The target is the bromodomain of human CREB-binding protein: FKPEELRQALMPTLEALYRQDPESLPFRQPVDPQLLGIPDYFDIVKNPMDLSTIKRKLDTGQYQEPWQYVDDVWLMFNNAWLYNRKTSRVYKFCSKLAEVFEQEIDPV

The starting design is a 66-residue minibinder: HLSFPELLFRALKKFFRQMLAIQEEAVERGLSRKEAKAFNDKAGVKVRADLRADLKEVKKEMEAQQ

The binder lays two helices across a largely helical site. Its first helix covers a hydrophobic stretch that includes target Val70, Trp74, Trp81 and Ile105, bordered by the acidic Glu102 and Asp106. Its second runs from target Leu82 and Tyr83, past Asp71 and Trp67, to Glu65 and Phe1. All structures, and the effect of every edit, are computed rather than measured. Each trial edits the incumbent, the best design so far.

## Trial 1: Leu55Trp

The predicted verdict on Leu55Trp is reduced binding. Binder Leu55, on the second helix, rests against target Pro66 and Trp67. Tryptophan keeps both, reaches target Phe1 and hydrogen bonds to Glu65, but binder Lys59 loses target Phe1. The larger ring may disturb its neighbors, and leucine stays.

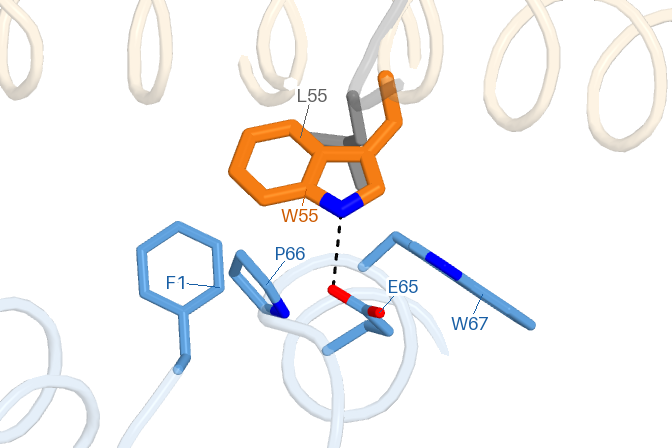
Leu55Trp, with the old side chain gray, the new one orange, and target Phe1, Glu65, Pro66 and Trp67 blue. Only one of the repeated predictions is pictured each time, with dashes for its possible hydrogen bonds; the text goes by what most predictions agree on, which may be fewer bonds.

## Trial 2: Leu55Met

Leu55Met is predicted to weaken binding. Methionine keeps target Pro66 but here loses Trp67. Hydrophobicity alone seems insufficient, and the branched shape of leucine, which is retained, may fit better.

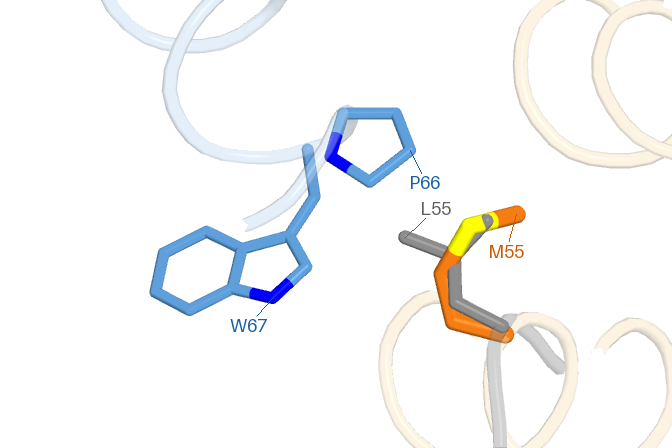
Leu55Met beside target Pro66 and Trp67.

## Trial 3: Arg10Ala, Arg48Asn, Lys59Phe

Versus the incumbent, the variant with Arg10Ala, Arg48Asn and Lys59Phe is predicted to bind far more weakly. The original side chains respectively touch target Pro107 and form salt bridges with Asp71 and Glu65. Lost charge pairing is a plausible cause, but the variant cannot be placed reliably on the target, so its contacts are unknown. It is dropped.

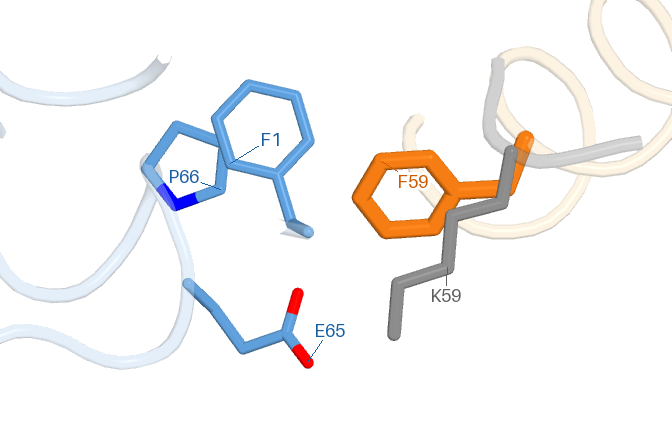
Lys59Phe with target Phe1, Glu65 and Pro66.

## Trial 4: Phe15Trp, Gln23Arg, Gln65Arg

With Phe15Trp, Gln23Arg and Gln65Arg, the complex is expected to be about as stable as before. On the first helix, Trp15 keeps target Val70 and adds Trp74, while binder Arg23 trades target Trp74 for a hydrogen bond to Tyr91. Binder position 65 has no lasting contact either way. Gains and losses may cancel, and the incumbent stands.

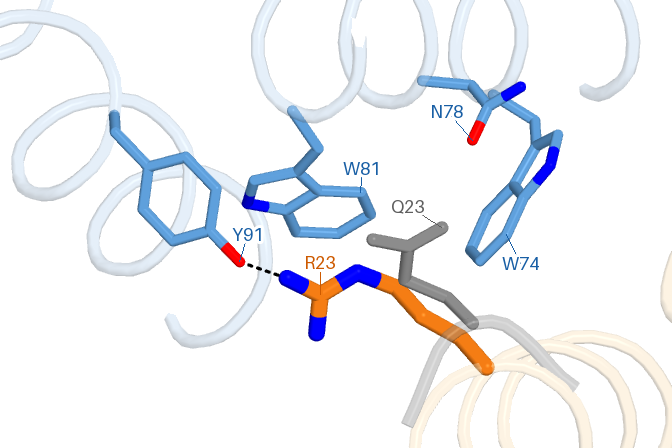
Gln23Arg among target Trp74, Asn78, Trp81 and Tyr91.

## Trial 5: Phe4Tyr, Leu20Val, Gln23Leu

Evaluated together, Phe4Tyr, Leu20Val and Gln23Leu give far weaker predicted binding and are discarded. Binder Leu20 lies against target Trp74 and Trp81, which the shorter valine only grazes. Binder Leu23 adds target Asn78, and binder Tyr4 loses target Glu5. Thinner packing over the tryptophans is a reasonable suspect, though no edit is isolated.

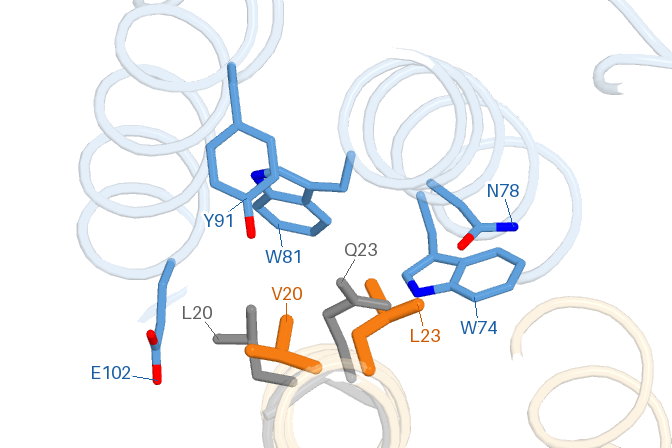
Gln23Leu and Leu20Val with target Trp74, Asn78 and Trp81.

## Trial 6: Phe15Tyr, Arg52Phe, Leu55Val

For Phe15Tyr, Arg52Phe and Leu55Val, the computed consequence is much poorer binding. Binder Tyr15 gains a hydrogen bond to target Asp71, and binder Phe52 touches target Trp67 as arginine did. Binder Val55, however, no longer reaches target Pro66. The added hydrogen bond does not rescue the set, and none is kept.

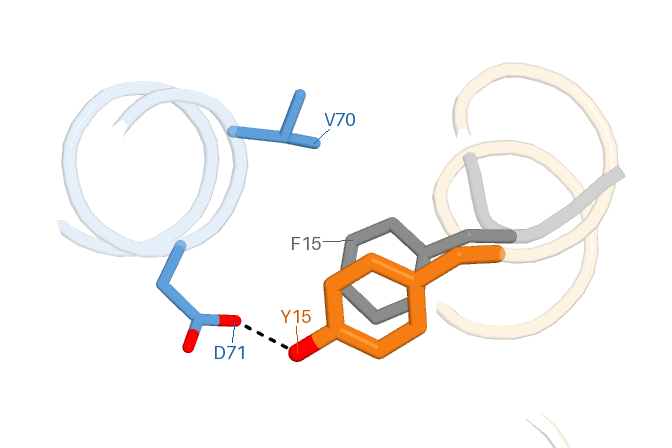
Phe15Tyr beside target Val70 and Asp71.

## Trial 7: Phe9Arg

The verdict on Phe9Arg is a predicted loss of binding. On the first helix, Phe9 lies against target Thr13 and Ile105. Arginine gives up Thr13, hydrogen bonds to the target backbone at Ala9 and Ile105, and touches Asp106, which loses its salt bridge to binder Lys13. The new polar contacts may not repay these losses, and phenylalanine stays.

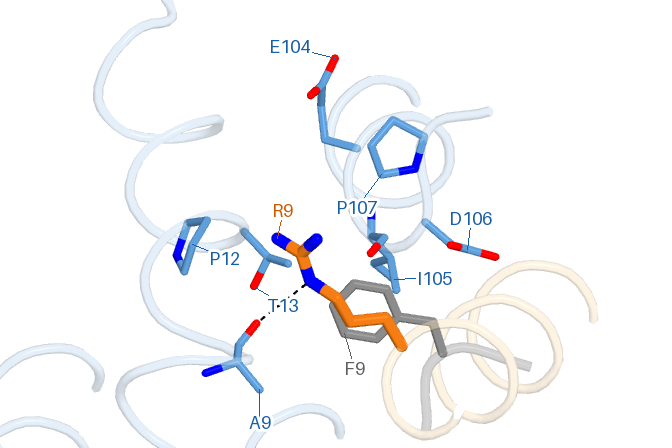
Phe9Arg among target Ala9, Thr13, Ile105 and Asp106.

## Trial 8: Gln23His

Gln23His is predicted to strengthen binding, and this variant becomes the incumbent. Both side chains lie against target Trp74 and Trp81, so the contact partners do not explain the gain. A flat, less flexible imidazole may fit the two indole rings better than glutamine does.

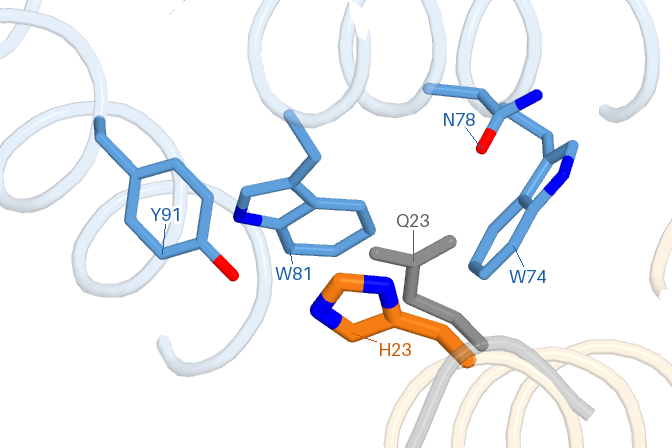
Gln23His among target Trp74, Asn78, Trp81 and Tyr91.

## Trial 9: Phe16Asn, Val27Glu, Lys59Ile

Against the incumbent, the variant with Phe16Asn, Val27Glu and Lys59Ile is modelled as about equally good, and is not adopted. Binder Phe16 nests among target Trp74, Phe77, Ala98, Phe101, Glu102 and Ile105. Asparagine loses some of that packing but hydrogen bonds to Trp74 and Glu102. Binder Glu27 adds hydrogen bonds to target Lys86 and Tyr91, while binder Ile59 cannot pair with target Glu65. The new bonds may offset the losses.

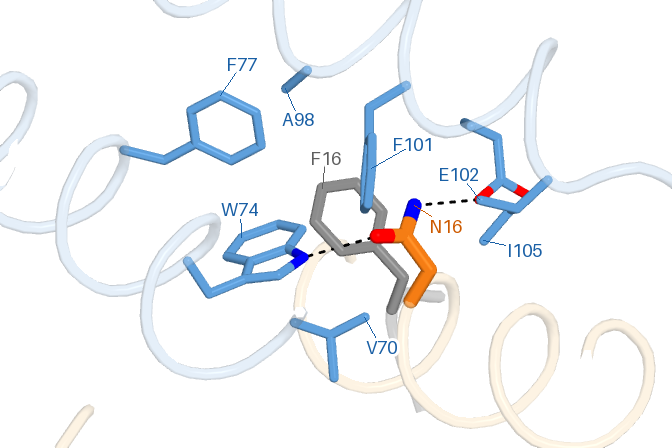
Phe16Asn among target Trp74, Phe77, Phe101, Glu102 and Ile105.

## Trial 10: Glu6Gln, Lys56Arg, Lys59Glu

Once the binder acquires Glu6Gln, Lys56Arg and Lys59Glu, the complex is expected to be slightly more stable, and all three carry forward. Binder Glu59 hydrogen bonds to the backbone of target Phe1, but faces Glu65 with a like charge instead of a salt bridge. Binder Gln6 leaves target Val108 and just brushes Pro107, and binder position 56 remains without a steady partner. These contacts do not clearly explain the gain.

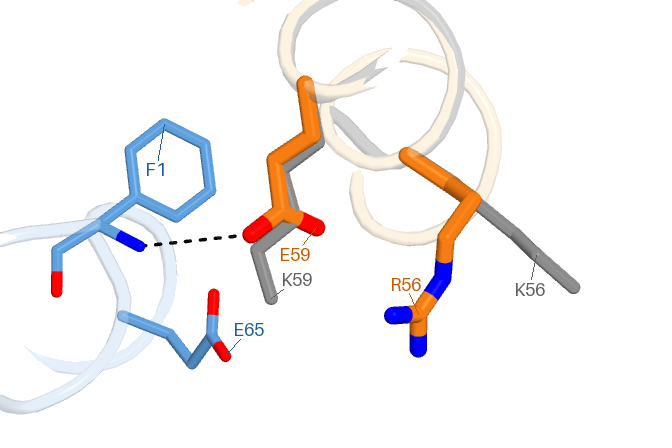
Lys59Glu and Lys56Arg with target Phe1 and Glu65.

## Trial 11: His23Arg, Glu59Lys, Lys60Ala

Assessed together, His23Arg, Glu59Lys and Lys60Ala give weaker predicted binding, so the incumbent stands. Binder Arg23 keeps target Trp74 and Trp81 and hydrogen bonds to Tyr91. Binder Lys59 regains its salt bridge to target Glu65 but gives up the backbone bond to Phe1, and binder position 60 has no regular contact. Losing that bond or the histidine ring may outweigh the additions.

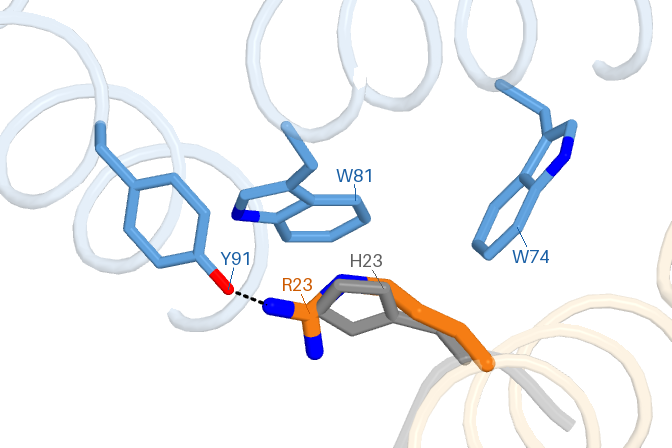
His23Arg with target Trp74, Trp81 and Tyr91.

## Trial 12: Asn40Gln, Glu57Asn, Lys60Ala

For Asn40Gln, Glu57Asn and Lys60Ala, computed binding roughly holds. On the second helix, Asn40 hardly reaches target Asn78, whereas the longer glutamine hydrogen bonds to it. The other two positions make no lasting contact. Binder Arg33 also comes near target Arg85, a repulsion that might offset the bond. The set is not kept.

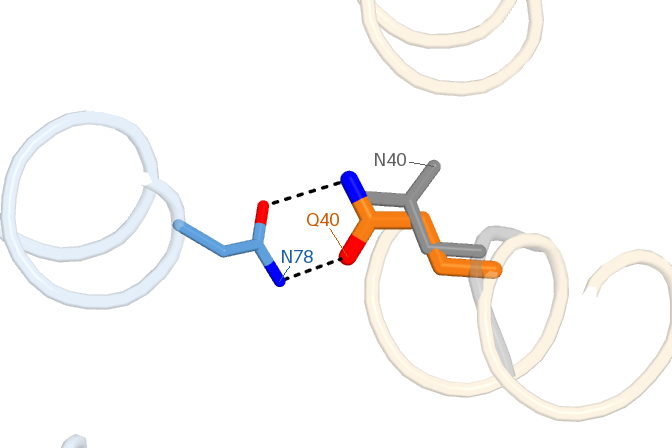
Asn40Gln beside target Asn78.

## Trial 13: Arg29Glu, Arg33Ser, Leu55Met

The predicted verdict on Arg29Glu, Arg33Ser and Leu55Met is greatly reduced binding, and they are dropped. Binder Arg33 lies against target Ile44, Leu82 and Tyr83 and hydrogen bonds to the backbones of the latter two. Serine keeps only the bond to Leu82. Binder position 29 has no steady partner. Losing arginine's reach probably hurts, but Leu55Met was unfavorable alone, although here it retains target Pro66 and Trp67.

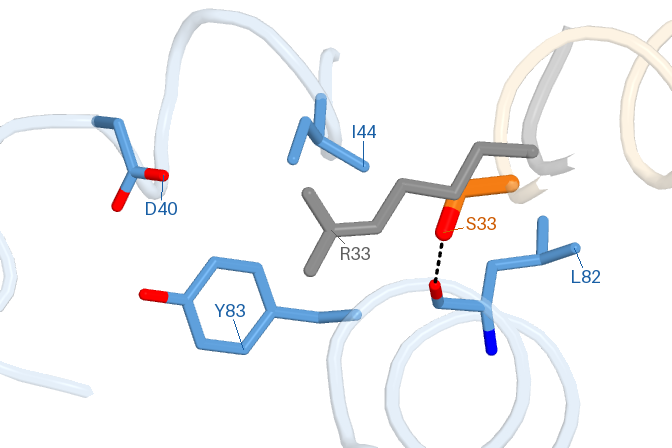
Arg33Ser with target Asp40, Ile44, Leu82 and Tyr83.

## Trial 14: Phe9Trp, Leu20Phe, Leu51Tyr

Phe9Trp, Leu20Phe and Leu51Tyr are together predicted to weaken binding sharply. Binder Trp9 trades target Thr13 for Leu10, binder Phe20 trades target Trp74 for Ala98, and binder Tyr51 stays on target Trp67. Contacts also shift near the binder's N-terminus, suggesting that the added bulk displaces the first helix. The incumbent remains.

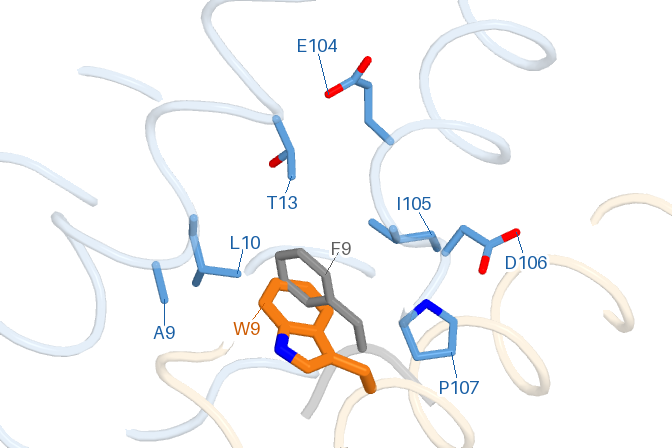
Phe9Trp among target Ala9, Leu10, Thr13, Ile105 and Pro107.

## Trial 15: His1Gln, Asn40Gln, Val45Ile

Versus the incumbent, the variant with His1Gln, Asn40Gln and Val45Ile is predicted to bind slightly more strongly, and replaces it. Binder Gln40 again hydrogen bonds to target Asn78, while binder positions 1 and 45 have no consistent contact. The bond may help, but it also formed in trial 12 without a net gain, so the credit is uncertain.

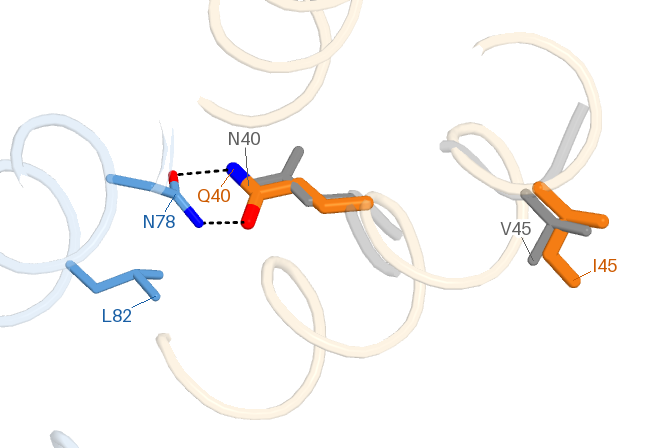
Asn40Gln and Val45Ile with target Asn78 and Leu82.

## Trial 16: Pro5Ile, His23Gln, Leu55Met

With Pro5Ile, His23Gln and Leu55Met, the complex is expected to be far less stable. Binder Ile5 gains target Ala9, but binder Gln23 loses target Trp74, and binder Met55 leaves target Phe1 and only skims Pro66 and Trp67. This agrees with the single edits favoring histidine and leucine, and both stay, as does the proline.

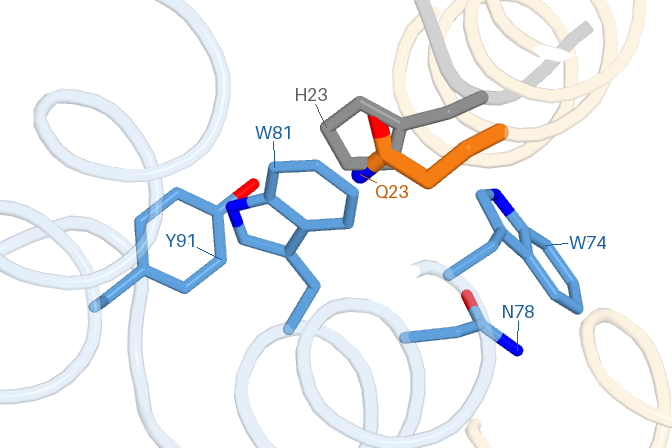
His23Gln among target Trp74, Asn78, Trp81 and Tyr91.

## Trial 17: Lys60Ala

Evaluated alone, Lys60Ala leaves predicted binding about the same and is not adopted. Neither side chain, late in the second helix, engages the target consistently. This suggests that the loss in trial 11 came from the other edits.

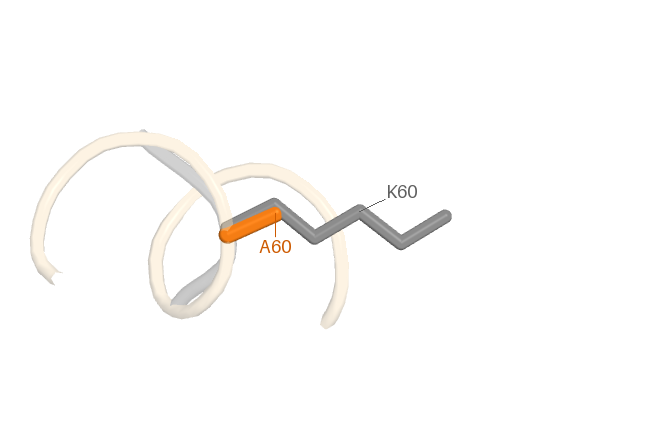
Lys60Ala, with no target residue near enough to be drawn.

## What the target wants

The best design comes from trial 15 and is predicted to bind far better than the start. It carries His1Gln, Glu6Gln, Gln23His, Asn40Gln, Val45Ile, Lys56Arg and Lys59Glu.

Its sequence is: QLSFPQLLFRALKKFFRQMLAIHEEAVERGLSRKEAKAFQDKAGIKVRADLRADLREVEKEMEAQQ

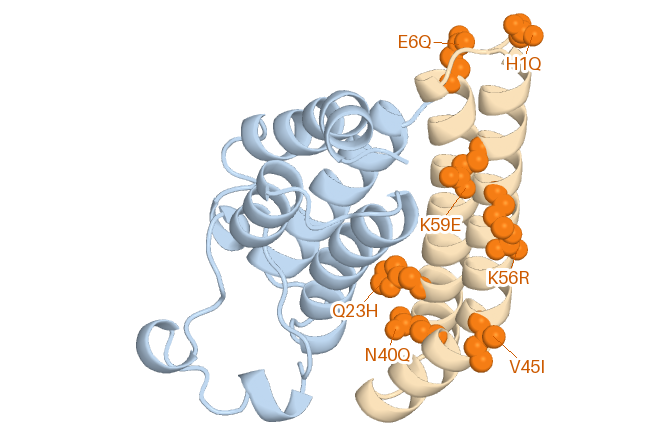
The final complex, with the target pale blue, the binder pale orange and the changed side chains as orange spheres.

On the binder's first helix, the predictions favor closely fitted packing: histidine at 23 and leucine at 20 over target Trp74 and Trp81, and phenylalanine at 9 against target Thr13 and Ile105. Histidine is the only gain isolated by a single edit. Binder Phe16 packs widely, though asparagine is tolerated there alongside other edits.

On the second helix, they favor leucine at 55 against target Pro66 and Trp67. Combined edits lend less certain support to arginine at 33 for the target backbone at Leu82 and Tyr83, arginine at 48 for target Asp71, and glutamine at 40 for target Asn78. Binder Lys13 and Arg17 pair with target Asp106 and Glu102 but are untested, while binder position 59 does not appear to need a salt bridge.

The predictions disfavor tryptophan or methionine at binder position 55 and arginine at 9, as well as the combinations that resize Leu20 or shorten the interface arginines. An added hydrogen bond is no assurance of stronger predicted binding, especially when it costs existing packing.